The binder covers a largely helical surface of its target, a PIN domain nuclease from an Acidobacteriota bacterium (the sequence shown may be one domain of the protein). Leucine, isoleucine and methionine side chains give this surface a nonpolar middle, with arginines, acidic residues and loops around it. The starting design, a 94-residue minibinder, lays its third helix across the middle, while its two ends reach the edges.

All structures and outcomes here are computed predictions, with no measured affinities behind them.

Target: MKYLLDTGVLIHNLIAQSKLSRRALELLADDSSELYLSAASSWEITIKAGTGKLALPERPSEFVIRAIRLMSLQPLDITHSHVAALERLPNHHRDPFDRMLIAQARAEGLVLLTADHNFERYPVKTFWCGT

Starting design: SKFKNVPEELEKLYELVLKDPEKAEEIFLKKMEELSEEEARVFLNFAGIFLYKKGKKSSKEAEKKVKEFFKKVYKENKDNPKFKDGGIFEVIFK

Computed backbone of the complex, before any changes:
């Protein structure tokens, strides 16, 4: 199955796994899971670390590179087609990173891994990772 | 960065878990002692992710040895705040 991580699930898996369900942890560790990390998430992490809203043990770029290696993540670039897909999304909330993840998951046929109920309001396939 | 060589360290740790789990435990706990509480929890999560995936991919015997290694380490360190959020091994093996 092909999955796109929301930023919160990535962060929880790396620094607070107790916030993820057993099902989510097993899915994330399963070798048959194809896991994608959006450049939108890397961007959001960089911003949050720079503003002090996210404490990391190393620079954001190094943390992301290490996460990609350790979790065998496939990087997903943001394309003009992904940006265009934003026009088809309803305006339920304003987080631009979340909206980009939804657009990419729809365009690329990915199941979005999330513990944020806001994603339920969108026409996107989700897997619930919360406890 | 204290995490620069973590993937390489975890490769070496994995081999020790299979061959000499007592030495693997000694090296693992020494690394954890060198880290702050926050850093140690991140390292523990990295180790759990890496070794669990590698053991499952390798063989049922390797998976069992990795599982037994972390089960022992968590049990022996249950009062250590650095092990408070143990991730996949705490959730699955508790």
């Amino acid at each position: 199955m092909k999955y796109l991580l929301d930023t919160g699930v990535l962060i929880h898996n790396l620094i607070a796994q107790s916030k993820l369900s057993r099902r989510a942890l097993e899915l994330l560790a399963d070798d048959s899971s194809e896991l994608y990390l959006s450049a939108a998430s890397s961007w959001e992490i960089t911003i949050k670390a720079g503003t002090g809203k996210l404490a990391l043990p190393e620079r954001p770029s190094e943390f992301v590179i290490r996460a990609i290696r350790l979790m065998s993540l496939q990087p997903l670039d943001i394309t003009h087609s992904h940006v265009a897909a934003l026009e088809r999304l309803p305006n339920h909330h304003r987080d631009p990173f979340d909206r980009m993840l939804i657009a990419q998951a729809r365009a690329e046929g990915l199941v979005l891994l999330t513990a944020d109920h806001n994603f339920e309001r969108y026409p996107v396939k989700t897997f619930w990772c919360g406890t | 960065s204290k995490f620069k060589n973590v993937p390489e360290e975890l490769e070496k740790l994995y081999e020790l878990v299979l061959k000499d789990p007592e030495k693997a435990e000694e090296i693992f706990l020494k690394k954890m002692e060198e880290l702050s509480e926050e850093e140690a929890r991140v390292f523990l999560n990295f180790a759990g992710i890496f070794l669990y995936k590698k053991g499952k991919k390798s063989s049922k015997e390797a998976e069992k040895k990795v599982k037994e290694f972390f089960k022992k380490v968590y049990k022996e360190n249950k009062d250590n705040p650095k092990f408070k959020d143990g991730g996949i091994f705490e959730v699955i093996f508790k």

Each variant is made from the running best and compared with it. Changes are always to the binder.

## Variant 1: E8M

E8, in the binder's first helix, forms a salt bridge with the target's R69. With methionine in its place, predicted affinity is about the same, and the starting design remains the running best. M8 makes no lasting contact with the target. The salt bridge seems dispensable, perhaps because an exposed charge pair gains little over being surrounded by water.

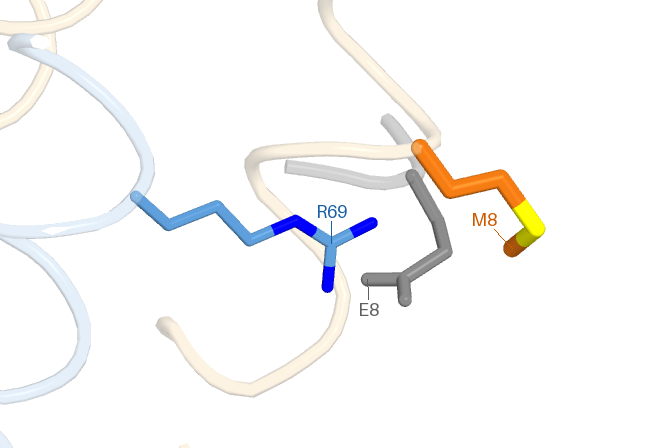
E8M beside the target's R69, with the old side chain in gray, the new one in orange and target residues in blue. Only one of the repeated predictions is pictured each time, with dashes for its possible hydrogen bonds; the text counts only contacts that most of the models share.

## Variant 2: V91I

V91 sits in the binder's fifth helix, against the target's R22 and L25. Changing it to isoleucine is predicted to strengthen binding, and this variant becomes the running best. I91 keeps L25 and meets E26 in place of R22. The extra carbon probably covers this part of the target helix more fully, enough to outweigh a few contacts lost elsewhere.

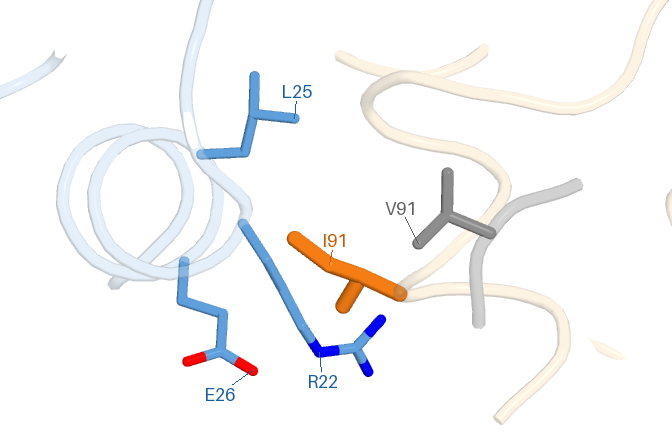
V91I with the target's R22, L25 and E26, the old binder laid onto the new pose.

## Variant 3: K53A

In the third helix, K53 donates a hydrogen bond to the backbone of the target's L28 and lies along A29 and M71. With alanine there, the modelled interaction gets weaker, so the change is dropped. A53 only grazes the target's L70, and the binder's Y52 loses its contact with A29. Lysine likely does two jobs here, covering nonpolar surface with its carbon chain and reaching a backbone carbonyl with its amine. A methyl group is too short for either.

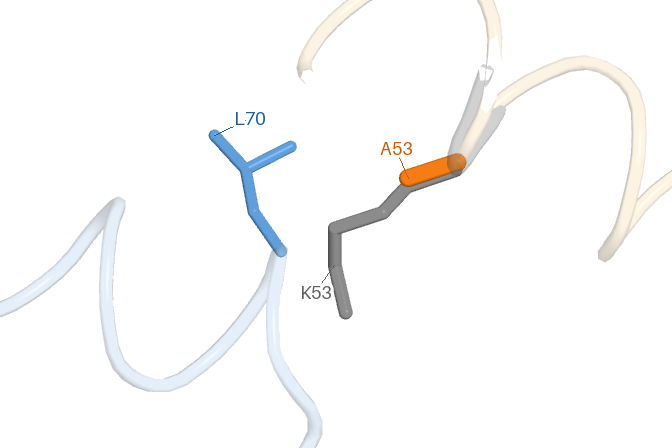
K53A with the target's L70, the old binder laid onto the new pose.

## Variant 4: P7D

P7, in the first helix, rests against the target's R66 and R69. The aspartate variant is predicted to bind more tightly and takes over as the running best. D7 forms salt bridges with both arginines, while the binder's E8 gives up its own to R69. A negative charge placed beside this positive patch plausibly suits it better than an uncharged proline ring.

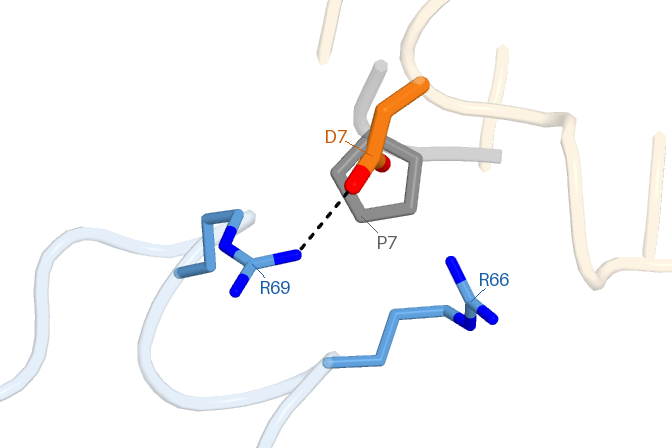
P7D with the target's R66 and R69.

## Variant 5: Y52H

Y52, in the third helix, leans on the target's A29. Predicted affinity is lower with histidine, and tyrosine stays. H52 hardly reaches A29, and the neighbouring binder residue K53 loses its contacts with the target's A29 and M71, though it gains a hydrogen bond to S72. The smaller, more polar ring may cover this spot less well.

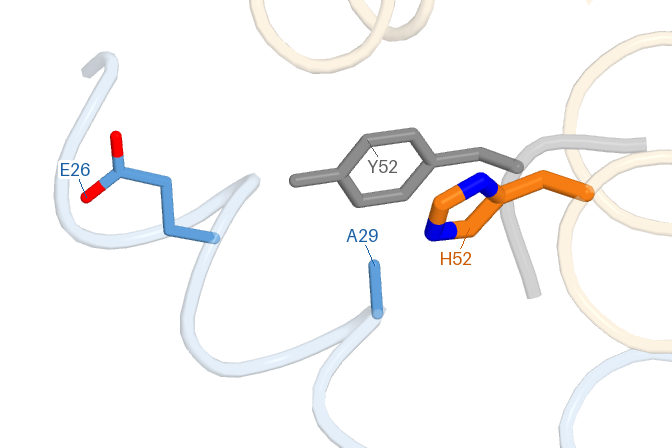
Y52H with the target's E26 and A29.

## Variant 6: D79K and G86S

Both positions are in loop regions of the binder. D79 has no persistent contact with the target, and G86 only brushes the target's Q17. With the two changes together, the modelled interaction gets stronger, and both are carried forward.

The new residues contact the target no more than the old ones did. Nearby, however, the binder's G87 replaces I88 in making a backbone hydrogen bond to the target's Q17, and the backbone of E90 gains one to R22. This stretch may settle into a better position, but neither change can be credited alone.

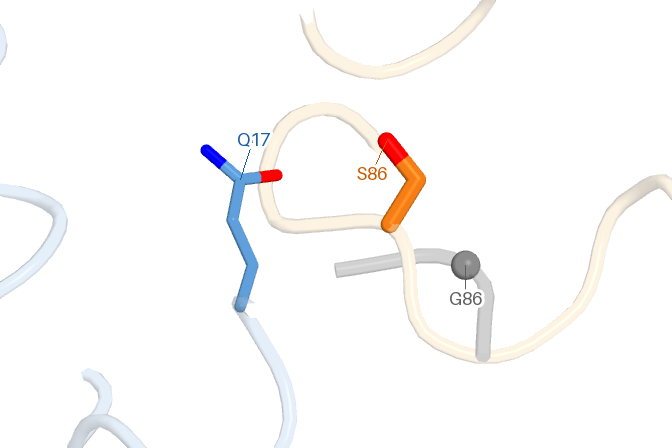
G86S with the target's Q17.

## Variant 7: F46H

F46, in the third helix, is central to the interface and touches the target's L14, R66 and L70. Histidine leaves predicted affinity essentially unchanged, and F46 is retained. H46 loses L14 but still lies against R66 and L70, adding a hydrogen bond to R66. The binder's F3, V6 and D7 lose interactions with that arginine, while new contacts appear elsewhere. A polar ring appears able to stand in for phenylalanine, with gains and losses roughly balanced.

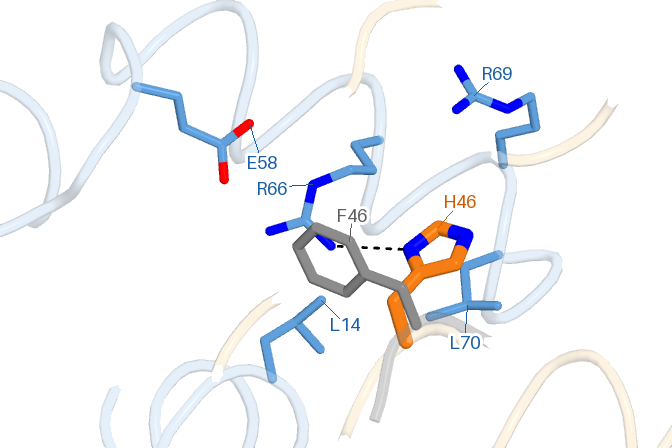
F46H with the target's L14, E58, R66, R69 and L70.

## Variant 8: V42M

V42, a turn earlier in the same helix, nestles against the target's I15 and P57. The methionine variant is predicted to bind much more weakly and is set aside. M42 keeps P57 but trades I15 for F63. Further along, the binder's I49 loses the target's N13, and K53 loses M71. The longer side chain may not fit the space that compact valine fills, disturbing how the whole helix sits.

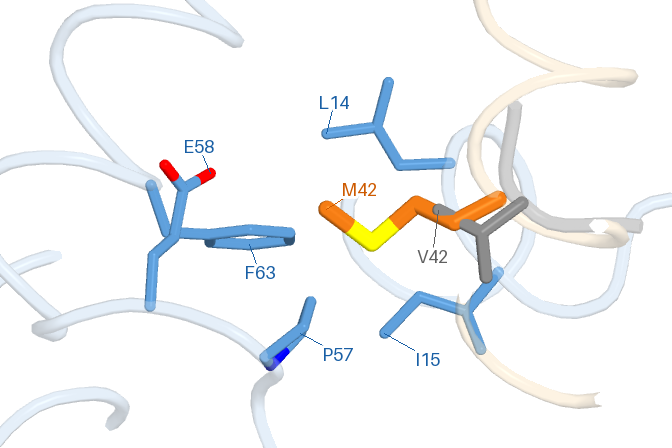
V42M with the target's L14, I15, P57, E58 and F63.

## Variant 9: F46Y and F50L

F46 contacts the target's L14, R66 and L70, and F50, a turn further on, also touches L70. Changing them to tyrosine and leucine makes no clear difference to predicted affinity, so the running best stands. Y46 and L50 meet the same target residues as their predecessors. The pair probably preserves the nonpolar cover over L70.

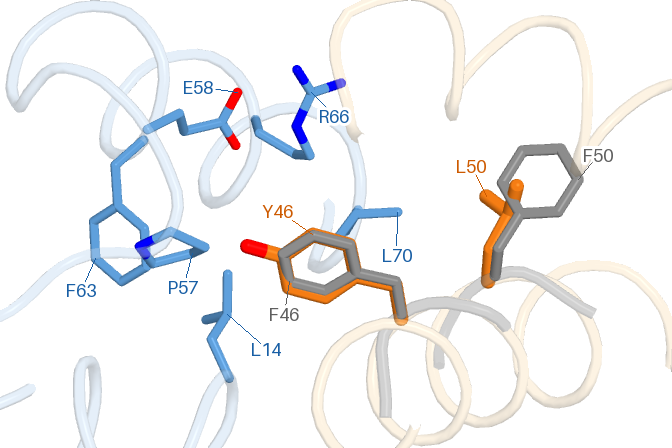
F46Y and F50L with the target's L14, P57, E58, F63, R66 and L70.

## Variant 10: F50L

Here only F50, which rests on the target's L70, is changed. The modelled interaction is about as strong as before, and the change is not kept. L50 still touches L70, suggesting that this position does not need an aromatic ring. Read with variant 9, the result also implies that tyrosine is tolerated at binder position 46.

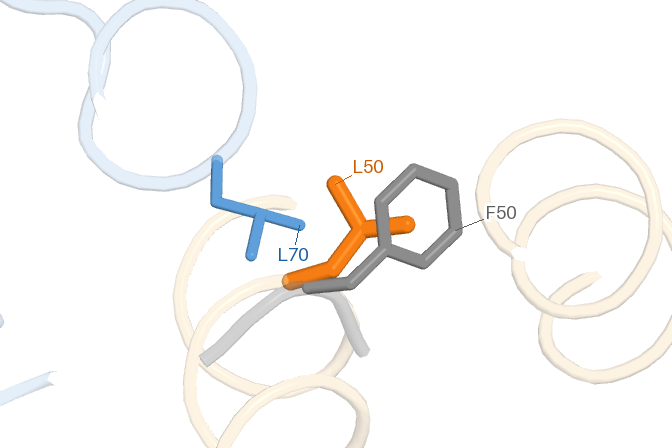
F50L with the target's L70.

## Variant 11: D7E

D7 pairs with the target's R66 and R69. Lengthening it to glutamate is predicted neither to strengthen nor to weaken binding, and aspartate stays. E7 lies against R66 and keeps that salt bridge, but not the one to R69, while the binder's S1 gains a hydrogen bond to the target's E58. Having an acid near the arginines seems to matter more than its exact pairing.

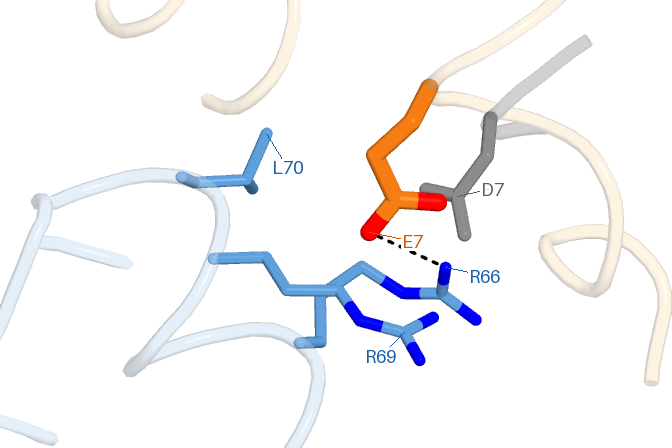
D7E with the target's R66, R69 and L70.

## Variant 12: I91V

I91 touches the target's L25 and E26, and this change restores the starting valine. Predicted affinity is much lower, so isoleucine is retained. V91 reaches only L25, and the binder's E90 loses its own contact with that leucine. The result agrees with variant 2 and suggests that isoleucine's extra carbon helps seat this end of the binder.

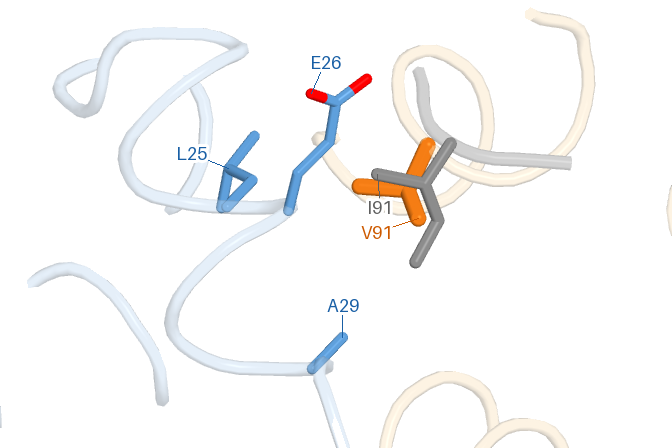
I91V with the target's L25, E26 and A29.

## Variant 13: E90D and I91R

In the fifth helix, E90 touches the target's L25 and hydrogen-bonds through its backbone to R22, while I91 lies against L25 and E26. Together, the changes are predicted to weaken binding greatly, and neither is kept.

D90 has no stable target contact. R91 still touches L25 and forms hydrogen bonds with R22 and the backbone of L20, but the binder's K94 loses its contacts with R22 and E26. The new polar bonds apparently cannot make up for the disturbed fit, although the loss cannot be assigned to either change alone.

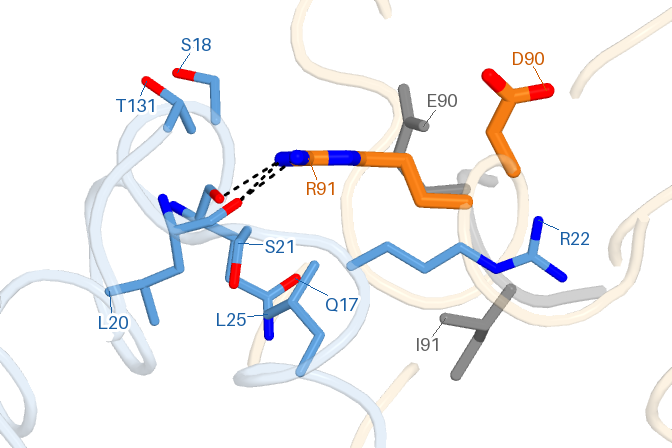
E90D and I91R with the target's Q17, S18, L20, S21, R22, L25 and T131, the old binder laid onto the new pose.

## Variant 14: I91S

I91, the binder's contact with both L25 and E26 of the target, now becomes serine. The modelled interaction gets far weaker, and the running best is unchanged. S91 touches the target's R22 and bonds to it through the backbone, but neither S91 nor E90 contacts L25. As with valine, the likely problem is too little nonpolar bulk against this helix.

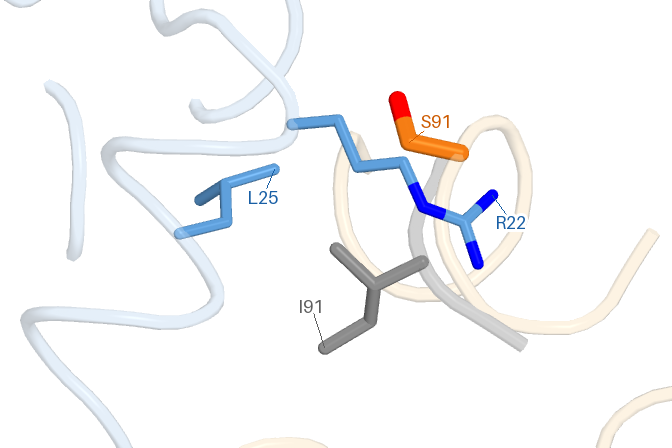
I91S with the target's R22 and L25, the old binder laid onto the new pose.

## Variant 15: V6A

V6, in the first helix, sits against the target's R66. The alanine variant is predicted to bind about as tightly, and it is not carried forward. A6 makes only glancing contact with R66, and elsewhere the binder's S86 gains a hydrogen bond to the target's Q17. Valine's contact at this edge probably contributes little.

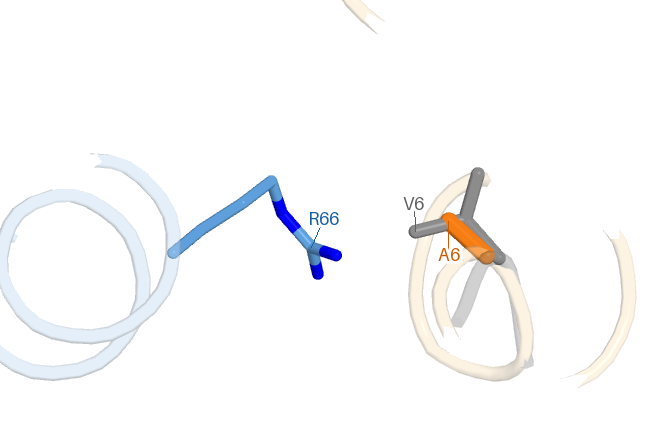
V6A with the target's R66.

## Variant 16: K56Q

K56, late in the third helix, only skims the target's A29, D30 and D31. With glutamine, predicted affinity is higher, making this the new running best. Q56 lies against D30 and D31 and forms hydrogen bonds with the backbone of A29 and D31. Lysine might seem the natural partner for an acidic loop, but it hardly engages this one. The shorter amide, which can both donate and accept hydrogen bonds, appears better matched to the exposed backbone.

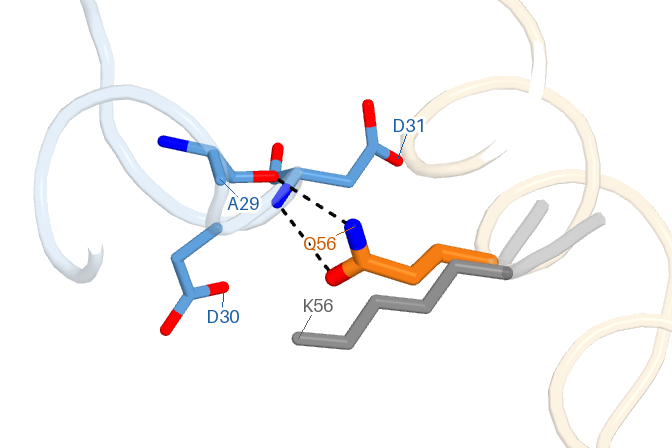
K56Q with the target's A29, D30 and D31.

## Variant 17: K57Q

The next binder residue, K57, lies against the target's D31, forms a salt bridge with it and hydrogen-bonds to S72. Glutamine here leaves the modelled interaction much as it was, and lysine stays. Q57 keeps both partners, with a hydrogen bond to D31 replacing the salt bridge. A long hydrogen-bonding side chain seems sufficient, with or without a charge.

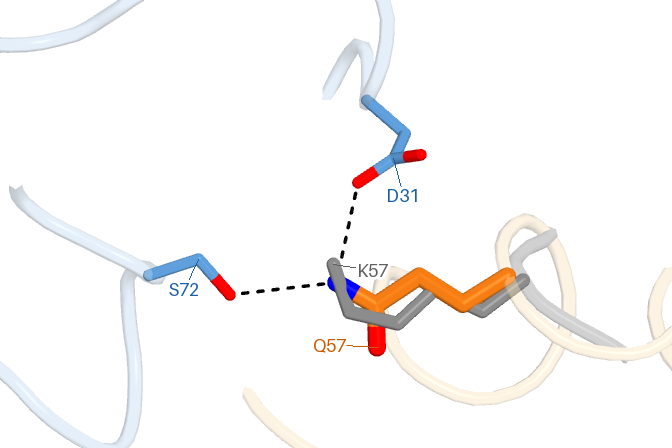
K57Q with the target's D31 and S72.

## Variant 18: F46N

F46, whose ring meets the target's L14, R66 and L70, is changed to asparagine. This variant is predicted to bind far more weakly and is dropped. N46 hydrogen-bonds to R66 and touches L70, but loses L14, while the binder's F3 and D7 lose their bonds to R66. Histidine shows those same losses without a predicted penalty, so they are unlikely to be the whole explanation. What asparagine lacks is a ring broad enough to lie against R66 as well as L70.

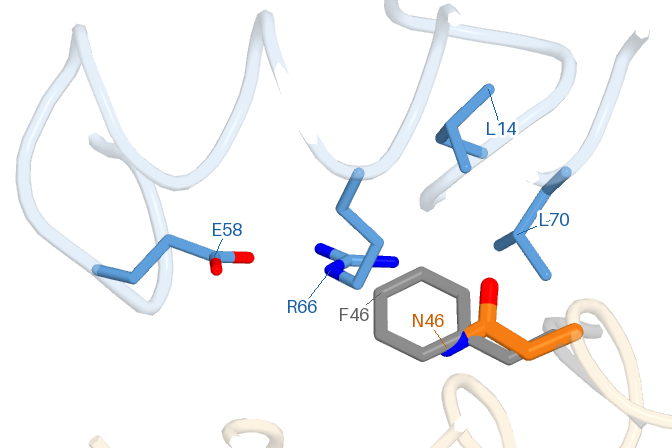
F46N with the target's L14, E58, R66 and L70.

## Variant 19: Y52F

Y52 rests on the target's A29, and phenylalanine removes only its hydroxyl. Predicted affinity is lower, so tyrosine is retained. F52 still touches A29, but the binder's K53 no longer does, and E90 loses a salt bridge with the target's R22. Together with the histidine result, this suggests that both ring size and hydroxyl matter, though the contacts show no direct role for the hydroxyl.

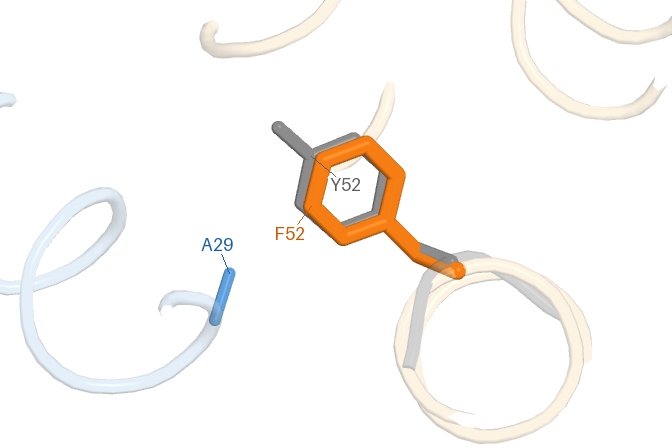
Y52F with the target's A29.

## The final design

The best design overall is variant 16, which carries P7D, K56Q, D79K, G86S and V91I. It is predicted to bind much more tightly than the starting design, and its interface is modelled with confidence.

Final design: SKFKNVDEELEKLYELVLKDPEKAEEIFLKKMEELSEEEARVFLNFAGIFLYKKGQKSSKEAEKKVKEFFKKVYKENKKNPKFKDSGIFEIIFK

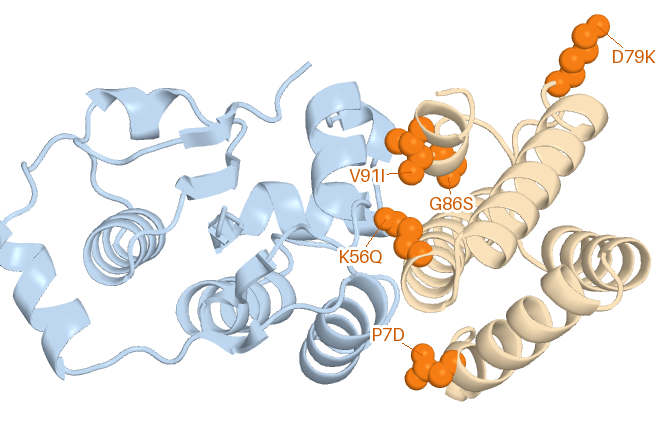
The whole final complex, with the target in pale blue, the binder in pale orange and the side chains that differ from the start as orange spheres.

## What this target wants from a binder

Across the middle of the site, the predictions favor closely fitted side chains on the binder's third helix. Position 42 suits compact valine against the target's I15 and P57. Position 46 needs a ring against the target's R66 and L70, with phenylalanine, tyrosine and histidine all accepted, and position 50 takes phenylalanine or leucine. The binder's N45 and I49 also contact this surface but are untested.

Around the target's L28 to D31, the predictions favor tyrosine at binder position 52, lysine at 53 and glutamine at 56, the last two reaching the target's backbone. Position 57 accepts lysine or glutamine. At the edges, they favor an acid at binder position 7, facing the target's arginines, and isoleucine at 91, against the target's L25 and E26. K79 and S86 are supported only as a pair, and binder positions 6 and 8 tolerate the changes tried.

The changes predicted to cost most are methionine at 42, asparagine at 46, valine or serine at 91, and E90D combined with I91R. Alanine at 53 and histidine or phenylalanine at 52 are also best avoided. In these models, new hydrogen bonds do not compensate for a poorer fit at positions 46 and 91.